# Fitting a helical minibinder to a cytochrome c domain

How does a small protein hold a surface that offers few large hydrophobic side chains and carries charges of both signs? The target is a bacterial cytochrome c domain-containing protein, and the site combines helical alanines, two aspartates and a loop bearing proline and arginine. A binder must cover the nonpolar patches without stranding polar groups.

Target sequence: MSQSGPPKEAVTMMKRFALMMSLCLAPAAHAADDVVEVWKAKCKSCHGDTGKADTKMGKKESITDMSQPAWQAAQSDADIRVAIADGSPRNTKMKAFKDKLTAAQIDALVGYIRTMKAK

Starting binder, 63 residues: SPEERRAIIRAIIQNMRQAIANLRRLMRDPKGGDSPETRRRIRRIRAFLFRNIRRLIAIIRAA

Predicted starting complex, target first:
């Protein structure tokens, strides 16, 4: 009598793990492609190309220069994500984007903002 | 470095000052204080302020 073979639970976990790996690869490719274009279309007029807020609206609304290393360190990824998704707690003129951008696009913007840190 | 720590503290305080000013503007608006959207914004400002207070405490304890 043979009792060899992986248990049913181990086979189920392997199938779920393989499925999870496949899903993780596909969504990231779609989200990352447009972040520079989203910045240009929705963010640049206030925050500038490099996050310095060196723009007419940035000066008018006293928008923070996000390229400053101290500002980058003072803001968590979650803080930046919430400001984009739900609007900024610091100024209501930074409107909410959760109904205009996907969650993946908002996450891509958070990462893009991190690349703006001055050296 | 102590210089970097002080700069981070100043940035946190600046962010909190901006949020407090925003809160004051929302509370002074006769129309704004009554709307569900304004109440949600006020709750988010308060949550942001508490997160920043906790962040300041953590920096002070780490020094």

Initially, the binder's first helix runs from target Ala70 and Ala74 to the loop at Pro89 through Thr92. Its second helix also meets that loop and pairs arginines with target Asp79 and Asp86.

Every structure and verdict here is computed, and none has been checked by experiment. Each round edits the incumbent, the best binder so far, and is judged against it.

## 1. What comes of alanine 7 to glutamine and isoleucine 8 to threonine?

The pair is inferior by the score. Binder residue 7 only grazes target Ala70 in either form. Binder Ile8 covers target Ala73 and Ala74, whereas the smaller, more polar threonine reaches just Ala73. Farther along, the binder loses packing against target Asn91 and Thr92, suggesting a small shift in its seating. The starting design remains the incumbent.

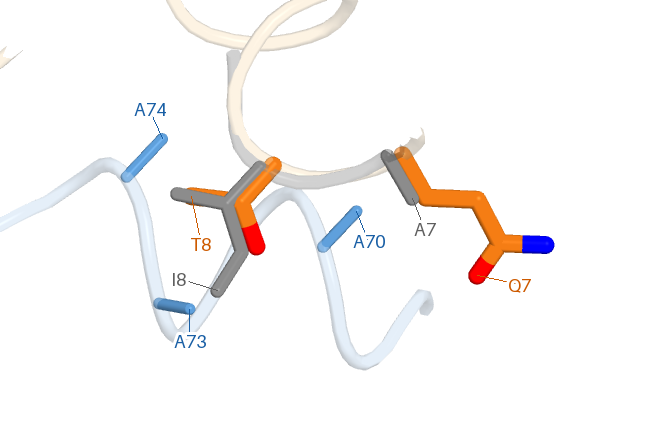
Isoleucine 8 to threonine and alanine 7 to glutamine near target Ala70, Ala73 and Ala74, with old side chains gray, new ones orange and target residues blue. Only one of the repeated predictions is pictured each time, with dashes for its possible hydrogen bonds; only those that persist from model to model count as bonds in the text.

## 2. How do asparagine 15 to phenylalanine, arginine 41 to tyrosine and arginine 44 to alanine fare?

The calculation strongly disfavors them and finds no reliable arrangement of the complex. In the incumbent, these positions meet target Arg90, Thr92 and Asp86, respectively. Adding two bulky rings while deleting a salt bridge may be too much, but no single culprit can be identified.

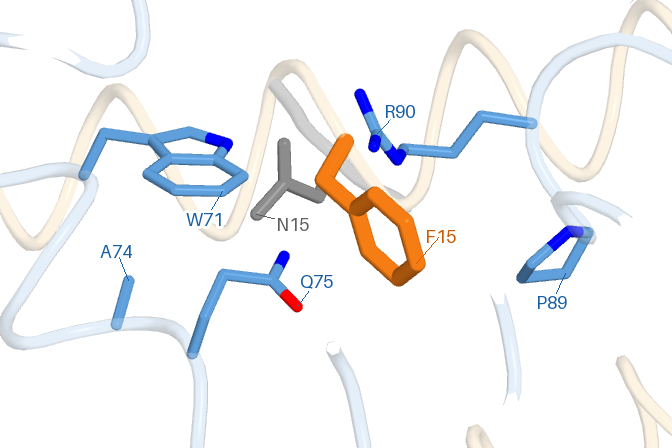
Asparagine 15 to phenylalanine, overlaid on the earlier pose, near target Trp71, Gln75 and Arg90.

## 3. What about isoleucine 12 to leucine, glutamine 18 to phenylalanine and leucine 26 to methionine?

This round is predicted to be harmless, though no improvement, so the incumbent stays. Binder Leu12 and Met26 preserve the contacts with target Ala74 and Thr92. Binder Phe18 still lies against target Arg90 but cannot hydrogen bond to it as glutamine does. Binder Asn15 gains bonds to that arginine and the target Ala74 backbone, perhaps compensating.

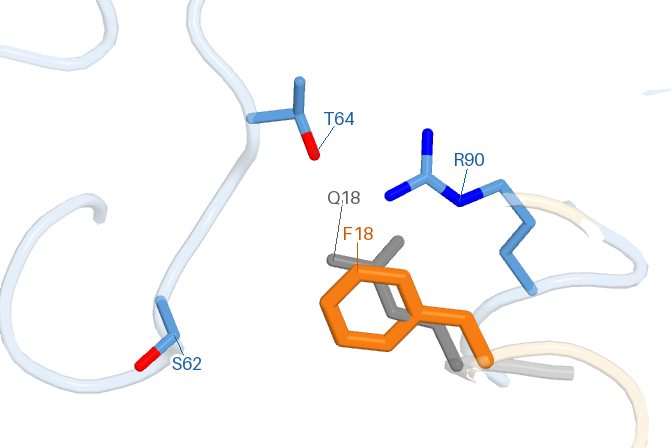
Glutamine 18 to phenylalanine near target Ser62, Thr64 and Arg90.

## 4. Where do alanine 11 to leucine, arginine 41 to glutamate and arginine 51 to asparagine lead?

They lead to a design far inferior by the score. Binder Leu11 adds target Trp71 to its contact with Ala70, but Glu41 lets go of target Thr92 and Asn51 forfeits the salt bridge to target Asp79. Binder Arg44 also loses its bridge to target Asp86. The lost charge pairs plausibly outweigh the extra packing.

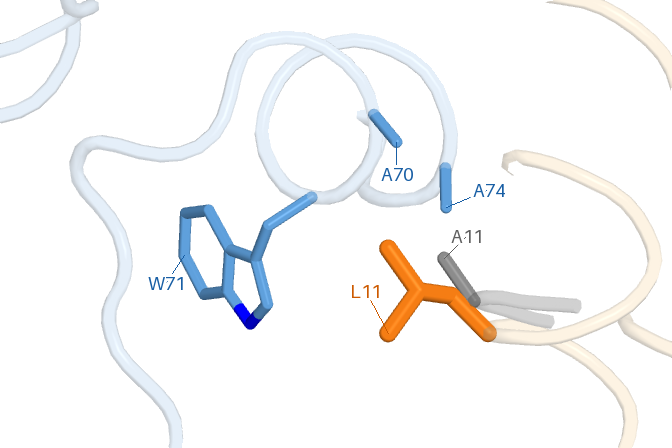
Alanine 11 to leucine near target Ala70, Trp71 and Ala74.

## 5. What follows from arginine 25 to glutamine and arginine 44 to tyrosine?

The combination is predicted to be harmful. Binder residue 25 gives up a marginal touch on target Arg90. Binder Tyr44 trades the salt bridge with target Asp86 for packing on Val82 and Pro89 and a hydrogen bond to the Gly87 backbone. Contacts with target Ala74, Asn91 and Thr92 weaken elsewhere, so fitting the ring may disturb the wider interface.

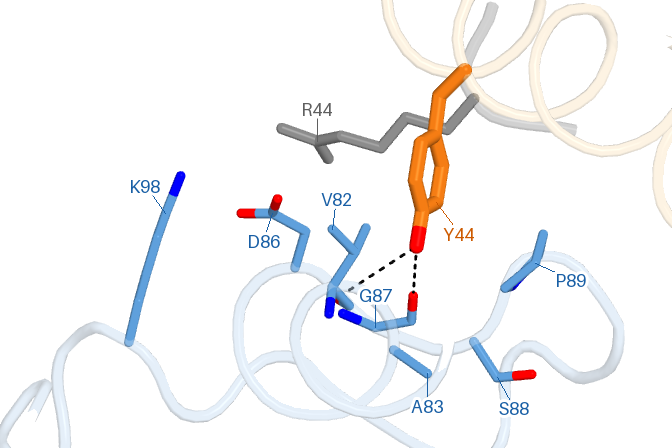
Arginine 44 to tyrosine near target Val82, Asp86, Gly87 and Pro89.

## 6. How does the binder take alanine 11 to histidine, asparagine 22 to histidine and phenylalanine 48 to glutamine?

The result is far inferior by the score, with no trustworthy pose. Binder Ala11 ordinarily rests on target Ala70, Asn22 bonds to the target Pro89 backbone, and Phe48 covers target Pro89 and Arg90. The edits alter both helices' hold on that loop, a plausible reason for the drop.

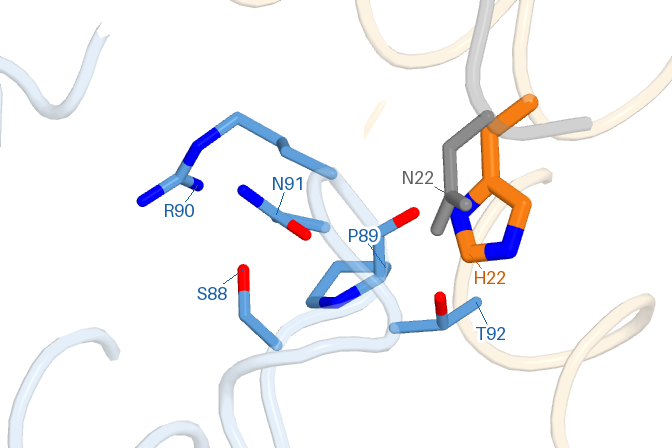
Asparagine 22 to histidine beside the target loop from Ser88 to Thr92.

## 7. What do alanine 7 to glutamate and arginine 25 to lysine do?

The calculation disfavors this pair. Binder Glu7 skims target Ala70 just as alanine does, and Lys25 loses arginine's faint contact with target Arg90. Some packing on target Ala74, Asn91 and Thr92 also disappears. The local contacts do not explain why such peripheral edits matter.

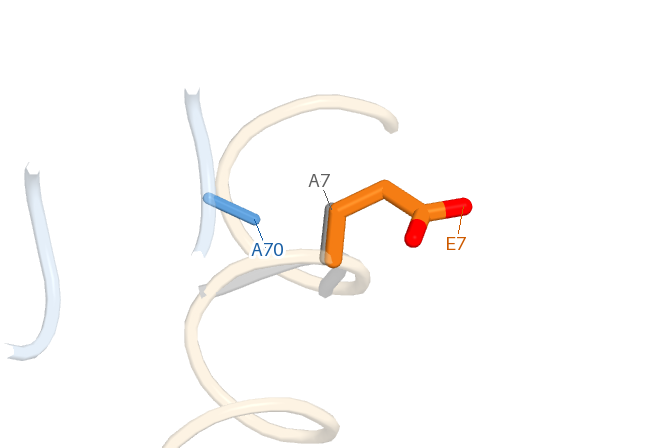
Alanine 7 to glutamate near target Ala70.

## 8. What results from isoleucine 8 to threonine and isoleucine 45 to valine?

This design is superior by the score and becomes the incumbent. Binder Thr8 again reaches only target Ala73, while Val45, one carbon smaller than isoleucine, still sits on target Pro89. Binder Asn15 now hydrogen bonds to target Arg90 and the Ala74 backbone, and Gln18 bonds to target Thr64. Trimming may let the helices settle differently. Since Thr8 also appears in the disfavored first round, its company evidently matters.

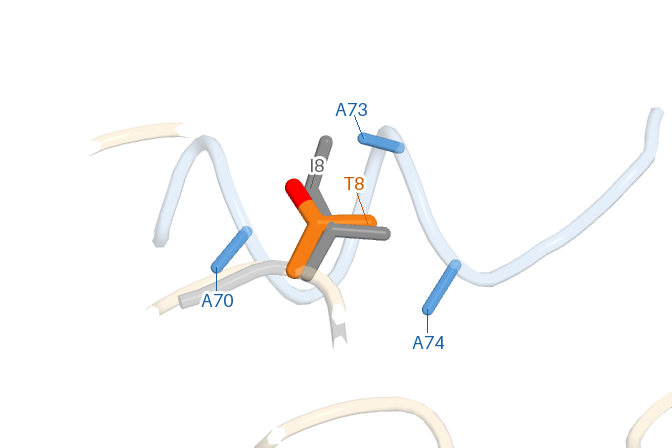
Isoleucine 8 to threonine near target Ala70, Ala73 and Ala74.

## 9. How do glutamine 18 to glutamate, alanine 19 to proline and phenylalanine 48 to tyrosine compare?

Together they are predicted to be very harmful. Binder Glu18 loses the bond to target Thr64, Pro19 presses closer to target Pro89 and Arg90, and Tyr48 keeps phenylalanine's partners, target Asp79, Pro89 and Arg90. Proline lacks the backbone hydrogen a helix needs, so distortion is a reasonable suspect. Nearby, binder Asn15 loses its bonds to target Ala74 and Gln75.

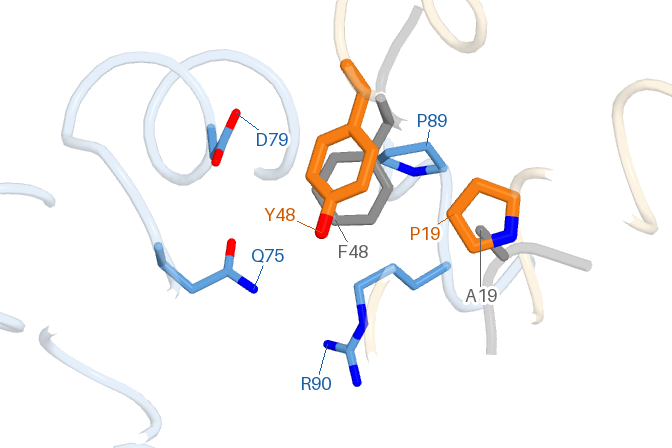
Phenylalanine 48 to tyrosine and alanine 19 to proline near target Asp79, Pro89 and Arg90.

## 10. What happens with alanine 19 to glutamate, arginine 44 to lysine and phenylalanine 48 to proline?

The score places this variant far below the incumbent. Binder Glu19 gains a salt bridge to target Arg90, and Lys44 preserves the one to target Asp86. Binder Pro48, however, retains only target Pro89 of the ring's partners, and Asn15 loses its hydrogen bonds to the target. Reduced packing and a strained second helix probably outweigh the new charge pair.

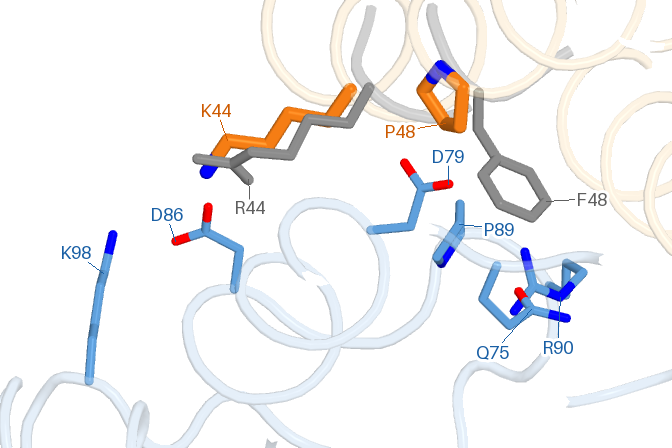
Arginine 44 to lysine and phenylalanine 48 to proline near target Asp86, Pro89, Arg90 and Lys98.

## 11. What is the effect of arginine 25 to valine and leucine 26 to methionine?

The edits are disfavored by the calculation. Binder residue 25 no longer brushes target Asn91, and residues 26 and 41 both leave target Thr92. Methionine keeps that contact in round 3, so it is not inherently unsuitable. Each replacement of Arg25 so far accompanies a decline, hinting at a role its sparse contacts do not reveal.

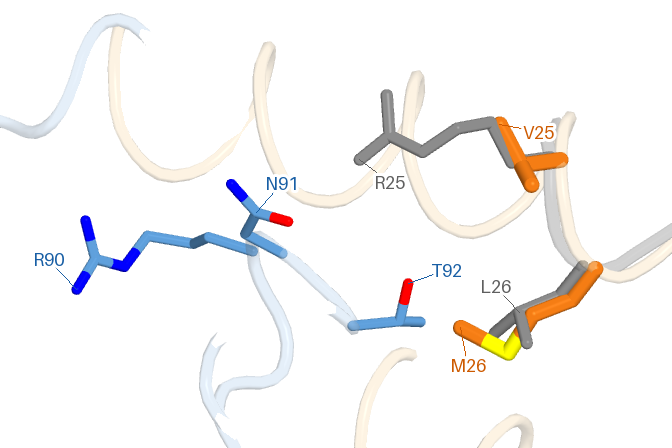
Arginine 25 to valine and leucine 26 to methionine near target Arg90, Asn91 and Thr92.

## 12. What becomes of the design with asparagine 15 to glycine and phenylalanine 48 to alanine?

It is strongly disfavored, and the calculation cannot place it with confidence. Glycine removes the binder side chain that bonds to target Ala74, Gln75 and Arg90, while alanine removes the ring covering target Pro89 and Arg90. Stripping both probably leaves the center of the site unsupported.

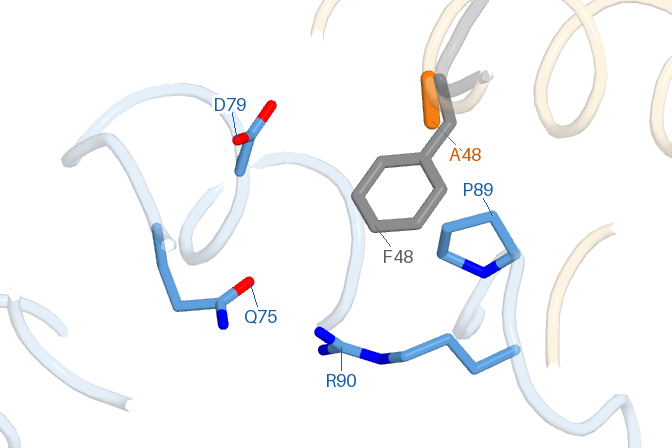
Phenylalanine 48 to alanine, overlaid on the earlier pose, near target Asp79, Pro89 and Arg90.

## 13. How are asparagine 22 to tryptophan and arginine 51 to lysine received?

The pair is predicted to be very harmful, leaving the binder's position uncertain. Tryptophan may be too large for the spot where binder Asn22 bonds to the target Pro89 backbone. Lysine keeps Arg51's charge but has less reach toward target Asp79. Either edit could be responsible.

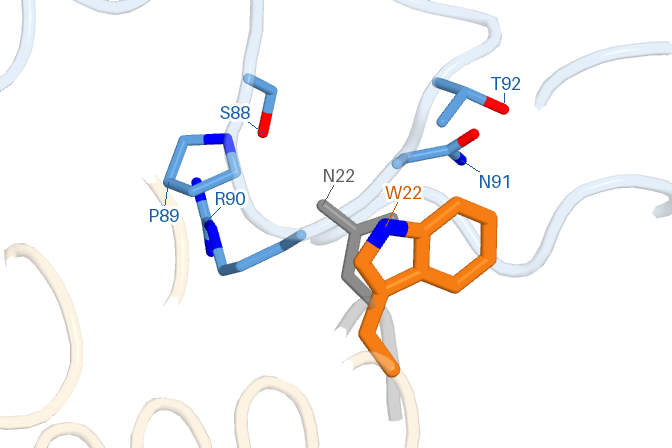
Asparagine 22 to tryptophan beside target Pro89, Arg90 and Asn91.

## 14. What do leucine 26 to isoleucine and arginine 55 to phenylalanine bring?

They bring a design greatly inferior by the score. Binder Ile26 maintains the contact with target Thr92. Binder Phe55 leans on target Ala74 but surrenders arginine's hydrogen bond to Ser76 and salt bridge to Asp79. That exchange is the likelier cause, since a phenyl ring cannot satisfy a carboxylate.

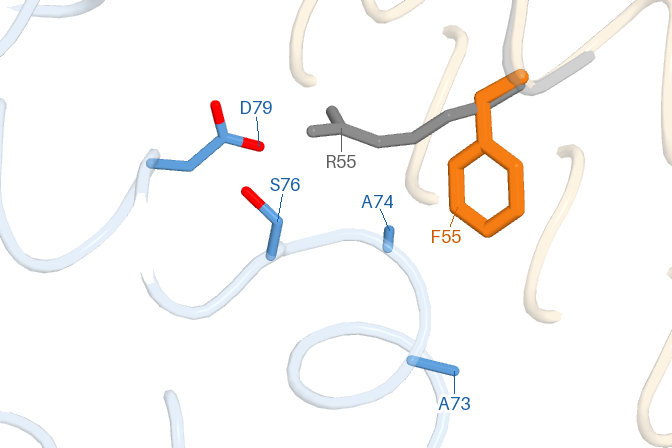
Arginine 55 to phenylalanine near target Ala74, Ser76 and Asp79.

## 15. How do phenylalanine 48 to glutamine and arginine 55 to lysine turn out?

The calculation heavily disfavors them and yields no dependable complex. Glutamine lacks the broad face that binder Phe48 lays on the target loop. Lysine may struggle to engage target Ser76 and Asp79 together, as binder Arg55 does. The two effects cannot be separated here.

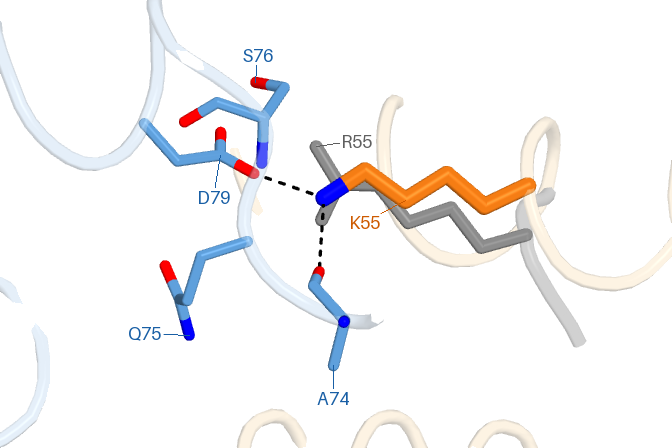
Arginine 55 to lysine near target Ala74, Ser76 and Asp79.

## 16. What comes of asparagine 15 to aspartate, glutamine 18 to leucine and arginine 44 to leucine?

This round is predicted to be helpful, and all three edits carry forward. Binder Asp15 keeps asparagine's bond to target Gln75, exchanges the one to Ala74 for one to Trp71, and forms a salt bridge with Arg90. Binder Leu18 drops the bond to target Thr64 but still rests on Arg90.

Binder Leu44 stays against target Asp86, shedding both the salt bridge and a positive charge close to target Lys98. Binder Arg40 and Arg41 gain bonds to the target backbone. Better charge matching is a plausible explanation, though the credit is shared.

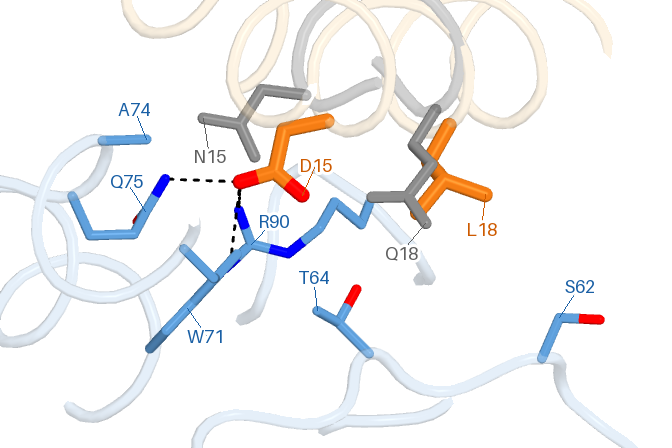
Asparagine 15 to aspartate and glutamine 18 to leucine near target Thr64, Trp71, Gln75 and Arg90.

## What this target asks of a binder

The best design combines the edits of rounds 8 and 16. It is far superior to the start by the score, and its interface is predicted with confidence.

Final sequence: SPEERRATIRAIIQDMRLAIANLRRLMRDPKGGDSPETRRRIRLVRAFLFRNIRRLIAIIRAA

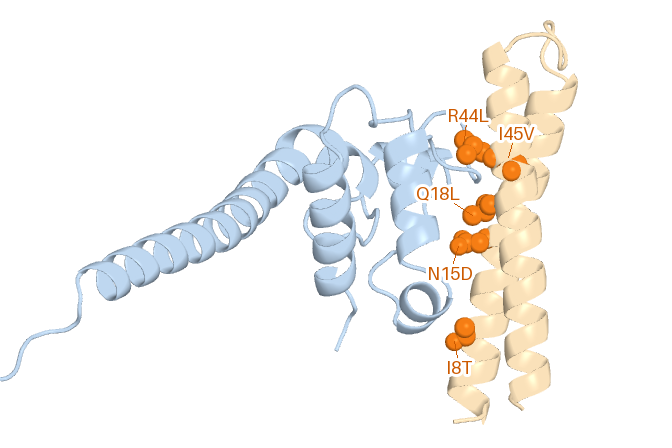
The final complex, with the target pale blue, the binder pale orange and side chains that differ from the start as orange spheres.

The predictions favor surrounding target Arg90 with a carboxylate at binder position 15, a nonpolar side chain at 18 and phenylalanine at 48. Along the same target loop, they favor a compact hydrogen bond donor at binder 22, valine at 45 and arginines at 40 and 41 to bond with the backbone. Binder Arg51 and Arg55 answer target Asp79, while leucine serves at 44, near target Asp86 and Lys98. Modest side chains at binder 8, 11 and 12 cover the target's helical alanines.

Because the edits come in groups, these preferences are inferences. The calculations argue against prolines within the helices, rings at binder 15 or 22, replacing Phe48, and giving up either arginine facing target Asp79.